Sequence changes in a minibinder for FliS

The target is the flagellar secretion chaperone FliS from Phycisphaerae.

Target sequence: MNQQAAENYLKIKVFTATPEQLQMMLYDGAIRFSEQARTALANRNYEQSYNLISRAQKIIAELSCGLKHDLSPELCGRLAALYNYVYRKLIEANVDRRVESLDEALAILRYQRETWAMLLDKLGREKAKAAAAGLDLPEPDGRMEASISMQG

Starting binder sequence: MSDKDKTPEERREALADRVGLPPQTPADLKEFMRRNGGKLPYSDKAFKGAIRLLYFGEDDEDDD

Structure prediction before any mutation:
């Protein structure tokens, strides 16, 4: 498959993905870059570790800057605190060259990813349970946002 | 005290408390989304911008 077509499909997928799906993709990306940075740092590959940490930091910064505090001040405050903690630990990993700082950041990223995964799984089970219990609810079945990544 | 006596939620709450972060559980997230019409409090532009950085490596220019 040529790279132009694959790039176009990814742009469409991102455009149609639900916010929950996008957030999971971003957490997975930040986790993956941080894990790779940990391995590079443990092997004293400092240039590679720095580049991977920088990629994780950009994801975290975008999430933090994108918060709409007016819509949900309490939730956004909790998310901002989490993102600030992770961002600071990523800085420490670069400055102090400490894998422990990456482990601290990863612990919080995995914590939040797990929280979302549990919620999405719970919502999926409730939907399946409602369908199995019968359909005496004339629910609109239009999931206006494609809840599953659209594979074109 | 043993980790095998704790549920996953208890371990997560202990972690958040140890590092001084406010707790956030799946139930909390569900309730906040319910109050907010099922939406997360992010701009769509921020999410899509971050995904571009993740997959396409776009530069920092023109990132409004």
């Amino acid at each position: 498959m040529n790279q132009q077509a694959a790039e176009n499909y990814l742009k469409i997928k991102v455009f149609t993905a639900t916010p929950e799906q996008l957030q999971m993709m971003l957490y997975d990306g930040a986790i993956r870059f941080s894990e790779q940075a940990r391995t590079a740092l443990a092997n004293r590959n400092y240039e590679q570790s720095y580049n991977l940490i920088s990629r994780a930091q950009k994801i975290i910064a975008e999430l933090s800057c994108g918060l709409k505090h007016d819509l949900s001040p309490e939730l956004c405050g909790r998310l901002a605190a989490l993102y600030n903690y992770v961002y600071r630990k990523l800085i420490e990993a670069n400055v102090d060259r400490r894998v422990e700082s990456l482990d601290e950041a990863l612990a919080i990223l995995r914590y939040q990813r797990e929280t979302w995964a549990m919620l999405l799984d719970k919502l999926g089970r409730e939907k399946a349970k409602a369908a199995a219990a019968g359909l005496d609810l004339p629910e609109p079945d239009g999931r206006m946002e494609a809840s599953i990544s659209m594979q074109g | 005290m043993s980790d095998k006596d704790k549920t996953p939620e208890e371990r997560r709450e202990a972690l958040a408390d140890r590092v001084g972060l406010p707790p956030q559980t799946p139930a909390d997230l569900k309730e906040f989304m319910r109050r907010n019409g099922g939406k997360l409090p992010y701009s769509d532009k921020a999410f899509k911008g971050a995904i571009r950085l993740l997959y396409f490596g776009e530069d920092d220019e023109d990132d409004d």

All structures and binding effects described here are predictions, and none has been measured.

If L15→V + L54→A is introduced into the starting binder, the predicted verdict for binding is improvement. In binder helix 1, V15 still touches target I108 but trades A107 for Y111. In helix 3, A54 keeps target I59 and gives up the leucine's contacts with G29 and F33, while elsewhere binder R11 gains a salt bridge to target E114. Smaller side chains may let the helices settle more comfortably, though neither change can take the credit alone. Both go into the working design, the best sequence so far and the basis for each comparison.

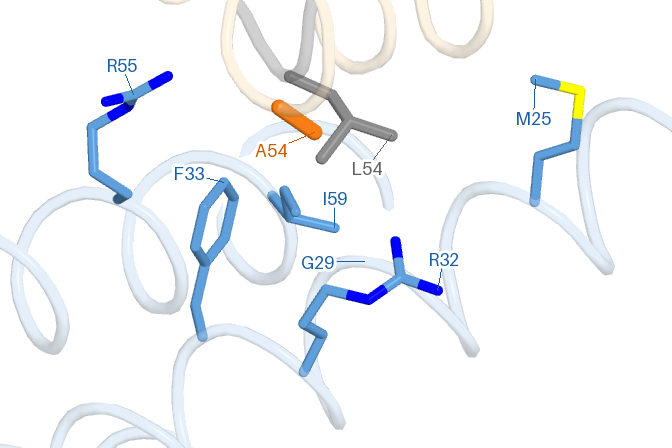
L54→A, with the old side chain in gray, the new one in orange, and target residues including G29, F33 and I59 in blue. Throughout, dashed lines are the polar contacts of just the one model drawn; only those that persist from model to model count as bonds in the text.

The K30→Y + I51→Y variant is predicted to bind the target far worse. In the working design, binder K30 in helix 2 lies along target L119 and L123 and pairs with E126, while binder I51 in helix 3 sits among target V14, L22, M25 and L26. The variant cannot be placed reliably, so its contacts are unknown. Losing the charge pair or crowding the hydrophobic patch could be responsible, and neither change is kept.

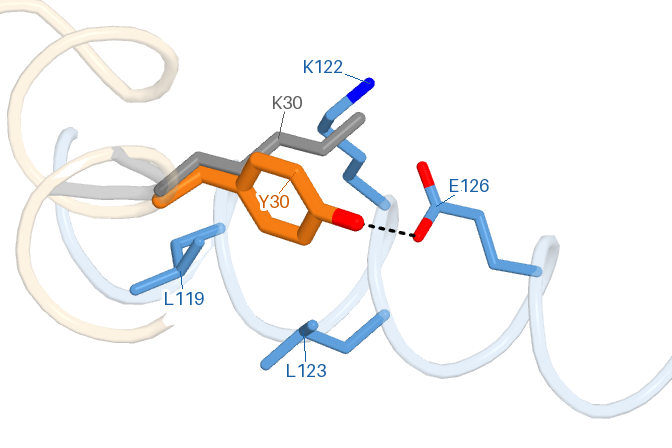
K30→Y beside target L119, K122, L123 and E126.

The P26→Y + P41→W variant's predicted engagement with the target fades sharply. Binder P26 in helix 2 rests on target T115, and the backbone of binder loop residue P41 hydrogen-bonds to that of target K68. No dependable structure of the new complex emerges. Proline is compact and restricts the backbone, so large aromatics could upset either the fit or the local shape. The working design keeps both prolines.

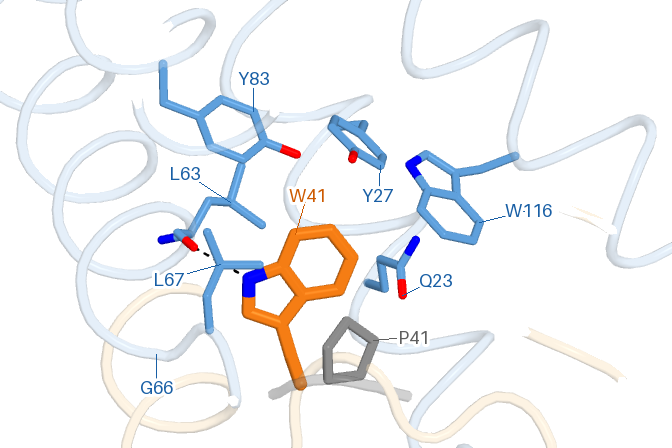
P41→W with target Q23, L67, Y83 and W116.

Adding V19→W to the binder is expected to make binding much weaker. The valine in helix 1 touches target A81, L82 and Y85, whereas tryptophan touches L82, Y85 and I108. Binder R18 also loses target Y85, and binder P23 loses target Y111. The site stays hydrophobic, so the likely trouble is an indole too bulky to fit without disturbing its neighbors. Valine stays.

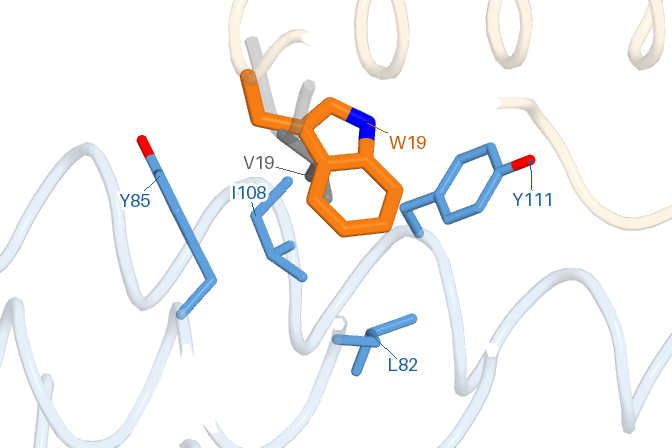
V19→W near target L82, Y85, I108 and Y111, with the old binder laid onto the new pose.

With Q24→I + F47→Y introduced, the computed verdict for binding is severe impairment. Binder loop position 24 gives up its hydrogen bond to target Q112 and spreads from L75 onto R78, L79 and L82. In helix 3, binder Y47 hydrogen-bonds to target Q23 but loses the phenylalanine's contacts with P19 and L63. The hydroxyl may shift the ring in a largely nonpolar pocket, although the effects of the two changes cannot be separated. Both are dropped.

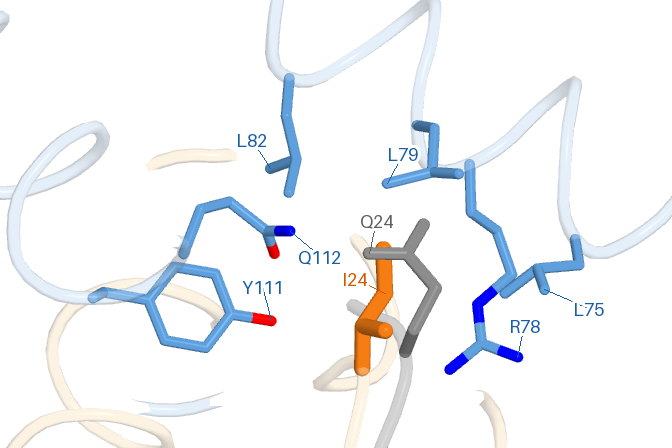
Q24→I with target L75, R78, L79, L82 and Q112.

The Y42→A variant is modelled as binding the target about as well as the working design. This binder loop tyrosine lies against target Q23, L63, L67 and Y83 and hydrogen-bonds to Y83, while alanine only grazes P19 and K68. The contacts do not explain why so much can go at so little cost. With no gain, the change is not adopted.

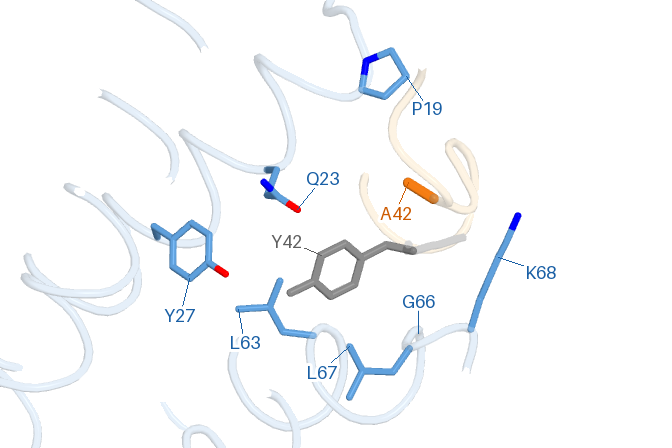
Y42→A among target P19, Q23, L63, L67 and K68.

The Q24→P variant's predicted engagement with the target intensifies greatly. Proline gives up the hydrogen bond to target Q112 and nestles against L75, R78 and L79. The backbones of binder P22 and P23 now hydrogen-bond to target R78, which binder L21 also touches. A third consecutive proline plausibly stiffens the loop in a shape that suits this surface. Isoleucine reaches similar target residues without that restraint, though its variant also alters binder F47. P24 joins the working design.

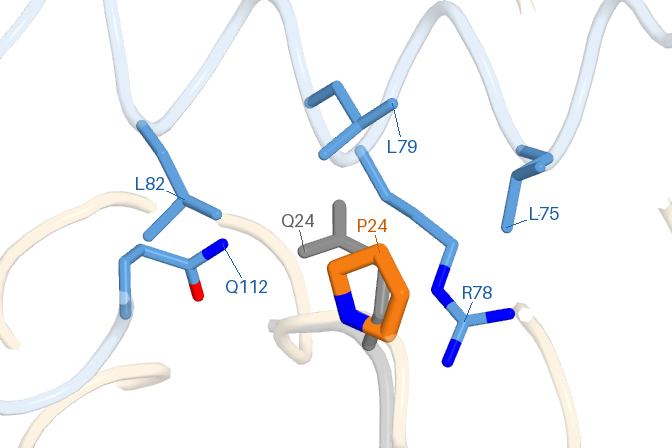
Q24→P with target L75, R78, L79 and Q112.

Adding L40→E + L53→V should, by prediction, make binding much weaker. In the binder loop, E40 keeps target P19 but loses W116, and in helix 3, V53 no longer holds the leucine's contacts with target K58, I59 and E62. A carboxylate is a poor substitute for leucine against nonpolar rings, and valine is shorter and less suited to a helix. Either could explain the loss, and both leucines stay.

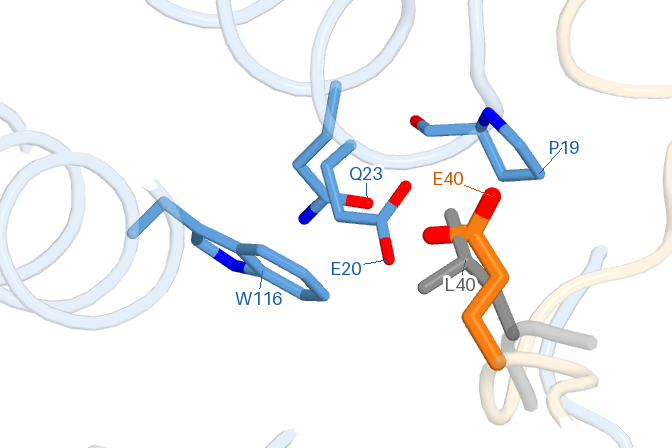
L40→E near target P19, E20, Q23 and W116.

If P23→E + F56→G is introduced, the prediction is a large impairment of binding. Binder E23 retains the loop proline's contacts with target R78, L82 and Y111. Glycine in helix 3, however, has nothing to replace the ring that covers target L10, K11 and V14, and binder R11 loses its salt bridge to target E114. The missing ring is a natural suspect, but a looser loop may contribute too. Neither change is carried forward.

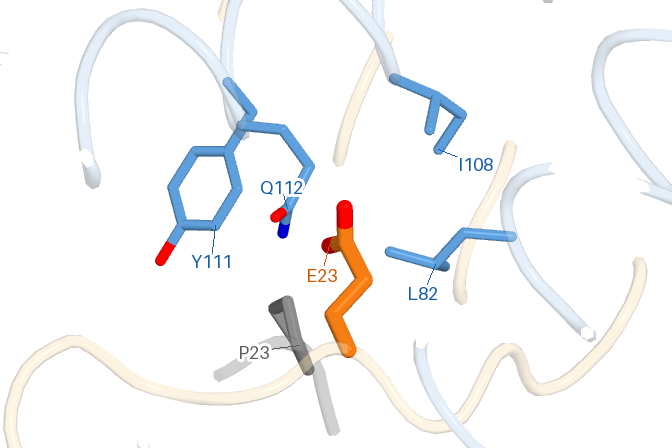
P23→E with target L82, I108, Y111 and Q112.

The M33→Y variant is predicted to bind the target worse. The methionine in binder helix 2 touches target E20, and tyrosine adds a hydrogen bond to it and a contact with L123. Meanwhile binder P26 loses target L119 and binder K30 loses target L123. The rigid ring seems to make its own contacts at the expense of the rest of the helix, so methionine stays.

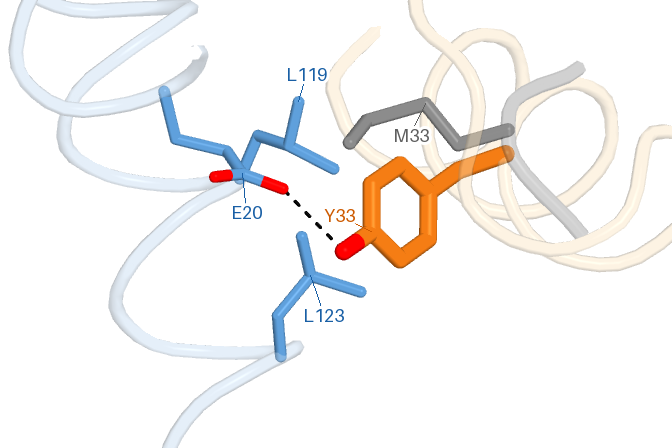
M33→Y beside target E20, L119 and L123.

The L29→K variant's engagement with the target is expected to fade. Binder L29 in helix 2 fits among target L75, W116 and L119. Lysine keeps W116 and hydrogen-bonds to target T115 but leaves both leucines. That bond probably cannot repay the lost packing and the cost of bringing a charge into a greasy site. The working design is unchanged.

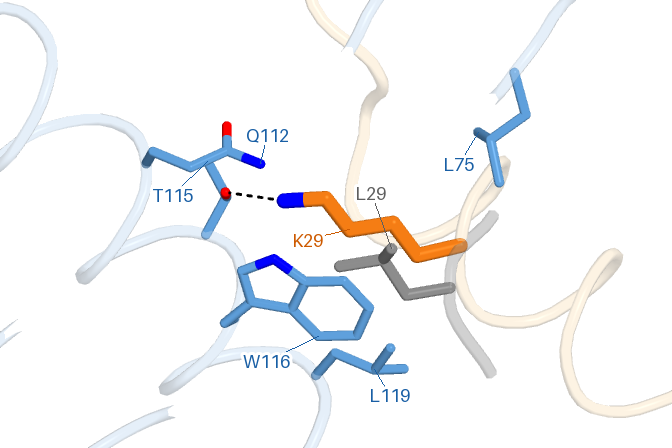
L29→K among target L75, T115, W116 and L119.

Adding Y42→N + G49→K to the binder is predicted to make binding tighter. Binder N42 lets go of target Q23 and Y83, stays against G66 and L67, and hydrogen-bonds to the backbone of L63. In helix 3, binder G49 hardly reaches target E62, whereas K49 lies against it and forms a salt bridge. The charge pair, lysine's greater liking for a helix and the new loop hydrogen bond could all help, and the working design takes both changes.

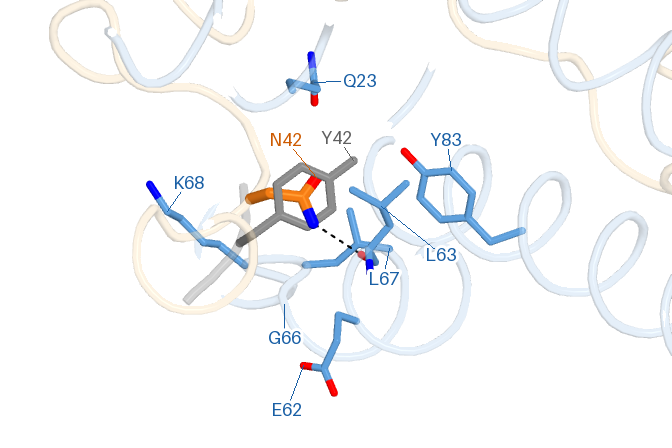
Y42→N with target Q23, L63, G66, L67 and Y83.

With R18→I + A54→Y introduced, the modelled verdict for binding is severe impairment. Binder R18 in helix 1 leans on target Y85, while binder A54 touches target I59 and hydrogen-bonds through its backbone to R55. The variant's placement is too uncertain to read contacts from. Crowding at position 54 would fit the earlier gain with alanine, but neither variant tests that position alone. Both changes are discarded.

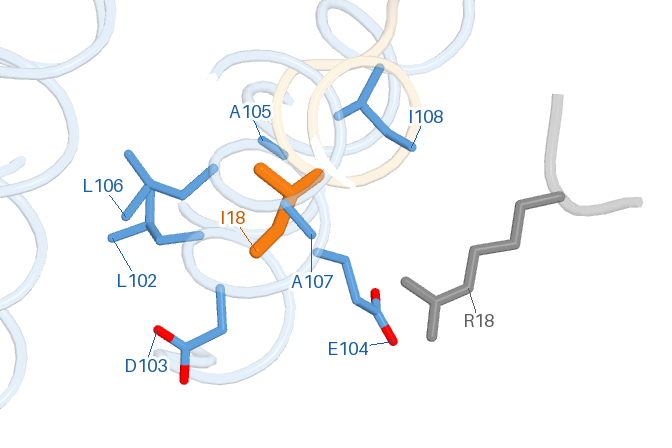
R18→I with target L102 through I108, the variant laid onto the earlier design's pose.

The L40→F variant is computed to bind the target worse. Like the loop leucine, phenylalanine touches target P19, E20 and W116 and keeps a backbone hydrogen bond to K68, but it misses Q23. Nearby, binder S43 loses its backbone bond to target G66, and binder N42 bonds there instead. The larger ring appears to nudge the loop out of its preferred position, so leucine stays.

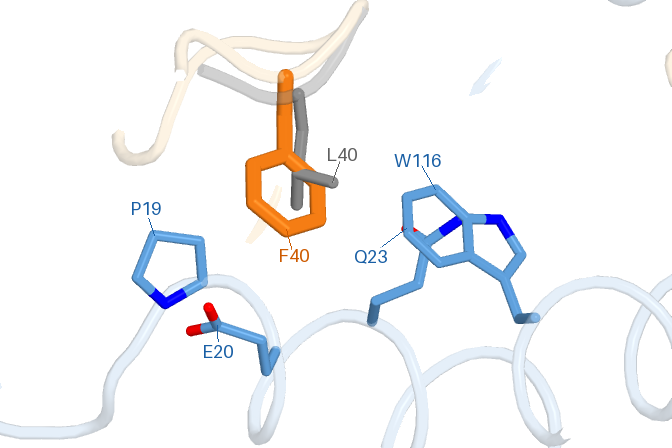
L40→F near target P19, E20, Q23 and W116.

The F47→R + Y55→S variant's predicted engagement with the target falls away steeply. Binder F47 fills the pocket of target P19, L22, Q23, L26 and L63, while arginine keeps only L22 and reaches for the backbone of A17. Binder Y55 lies on target L10, G29 and F33 and hydrogen-bonds to the backbones of M25 and G29; serine offers just a bond from its own backbone to target R32. The whole binder shifts, suggesting that one or both aromatics anchor helix 3. Both aromatics are retained.

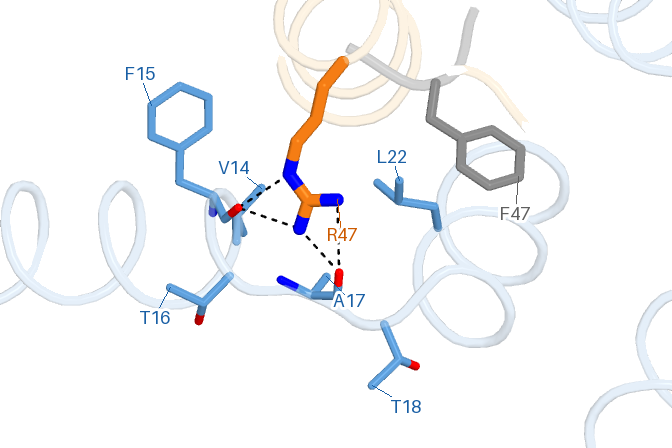
F47→R near target V14, A17 and L22, with the old binder laid onto the new pose.

Adding R12→S should leave predicted binding about the same. Binder R12 in helix 1 sits near target R78, another positive charge, and serine removes that pairing while only brushing target Y111. Any repulsion is apparently too mild to matter much, perhaps because water screens it. The working design keeps R12.

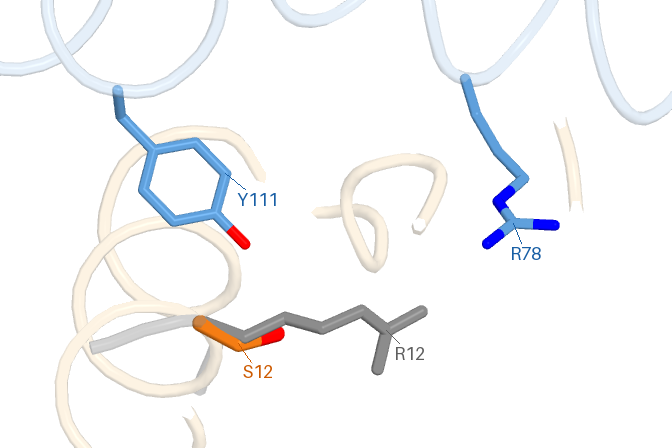
R12→S with target R78 and Y111.

If P24→W + L53→P is introduced, the expected verdict for binding is major impairment. Binder W24 keeps target L75 and L79, adds W116 and hydrogen-bonds to the L75 backbone, but loses R78. Binder P53 abandons target K58 and E62 and scarcely reaches R55. Removing proline from the loop may loosen it, and placing one within helix 3 may distort that helix. The blame cannot be divided, and neither change is kept.

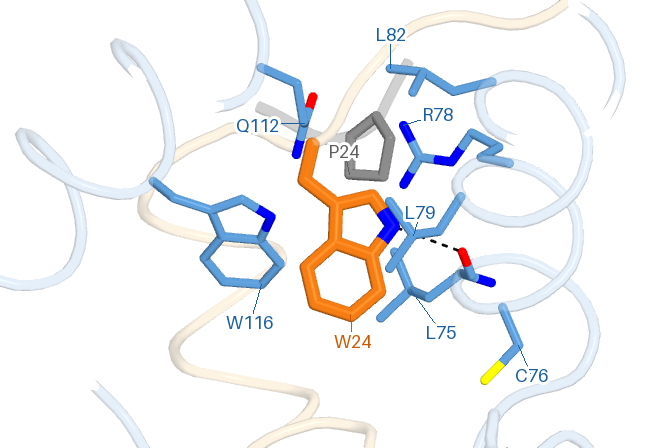
P24→W among target L75, R78, L79 and W116.

The best design overall carries L15→V + Q24→P + Y42→N + G49→K + L54→A. It is predicted to bind far better than the start, and its interface is modelled with confidence.

Final binder sequence: MSDKDKTPEERREAVADRVGLPPPTPADLKEFMRRNGGKLPNSDKAFKKAIRLAYFGEDDEDDD

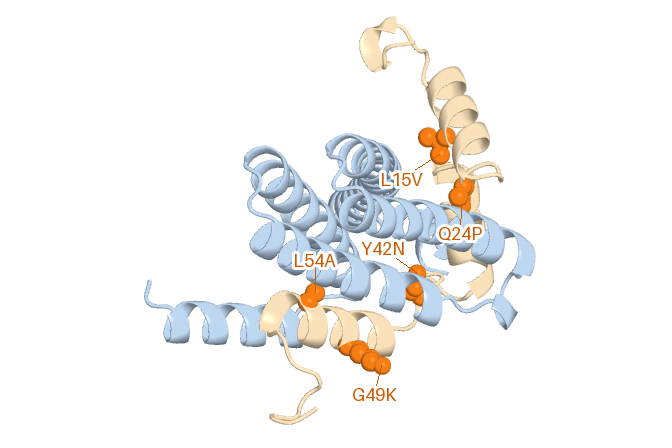
The final complex, with the target in pale blue, the binder in pale orange and the side chains that differ from the start as orange spheres.

Against this target, the predictions favor nonpolar side chains sized to their sites. The clearest evidence comes from single changes: binder P24 against target L75, R78 and L79, binder V19 against target L82 and Y85, and binder L29 and L40 against target W116. They disfavor tryptophan at binder position 19, lysine at 29, tyrosine in place of M33 and phenylalanine at 40, even where a new hydrogen bond appears. Binder positions 12 and 42 are more forgiving and accept small side chains.

The remaining preferences rest on paired changes and are less certain. The predictions favor keeping binder F47, Y55 and F56 aromatic, with isoleucine at 51, leucine at 53 and the prolines at 23, 26 and 41. They also favor compact residues at 15 and 54, and a lysine at 49 facing target E62, together with an asparagine at 42 reaching the target backbone. In helix 3, they argue against stripping away the aromatic rings, crowding positions 51 and 54, or introducing a proline.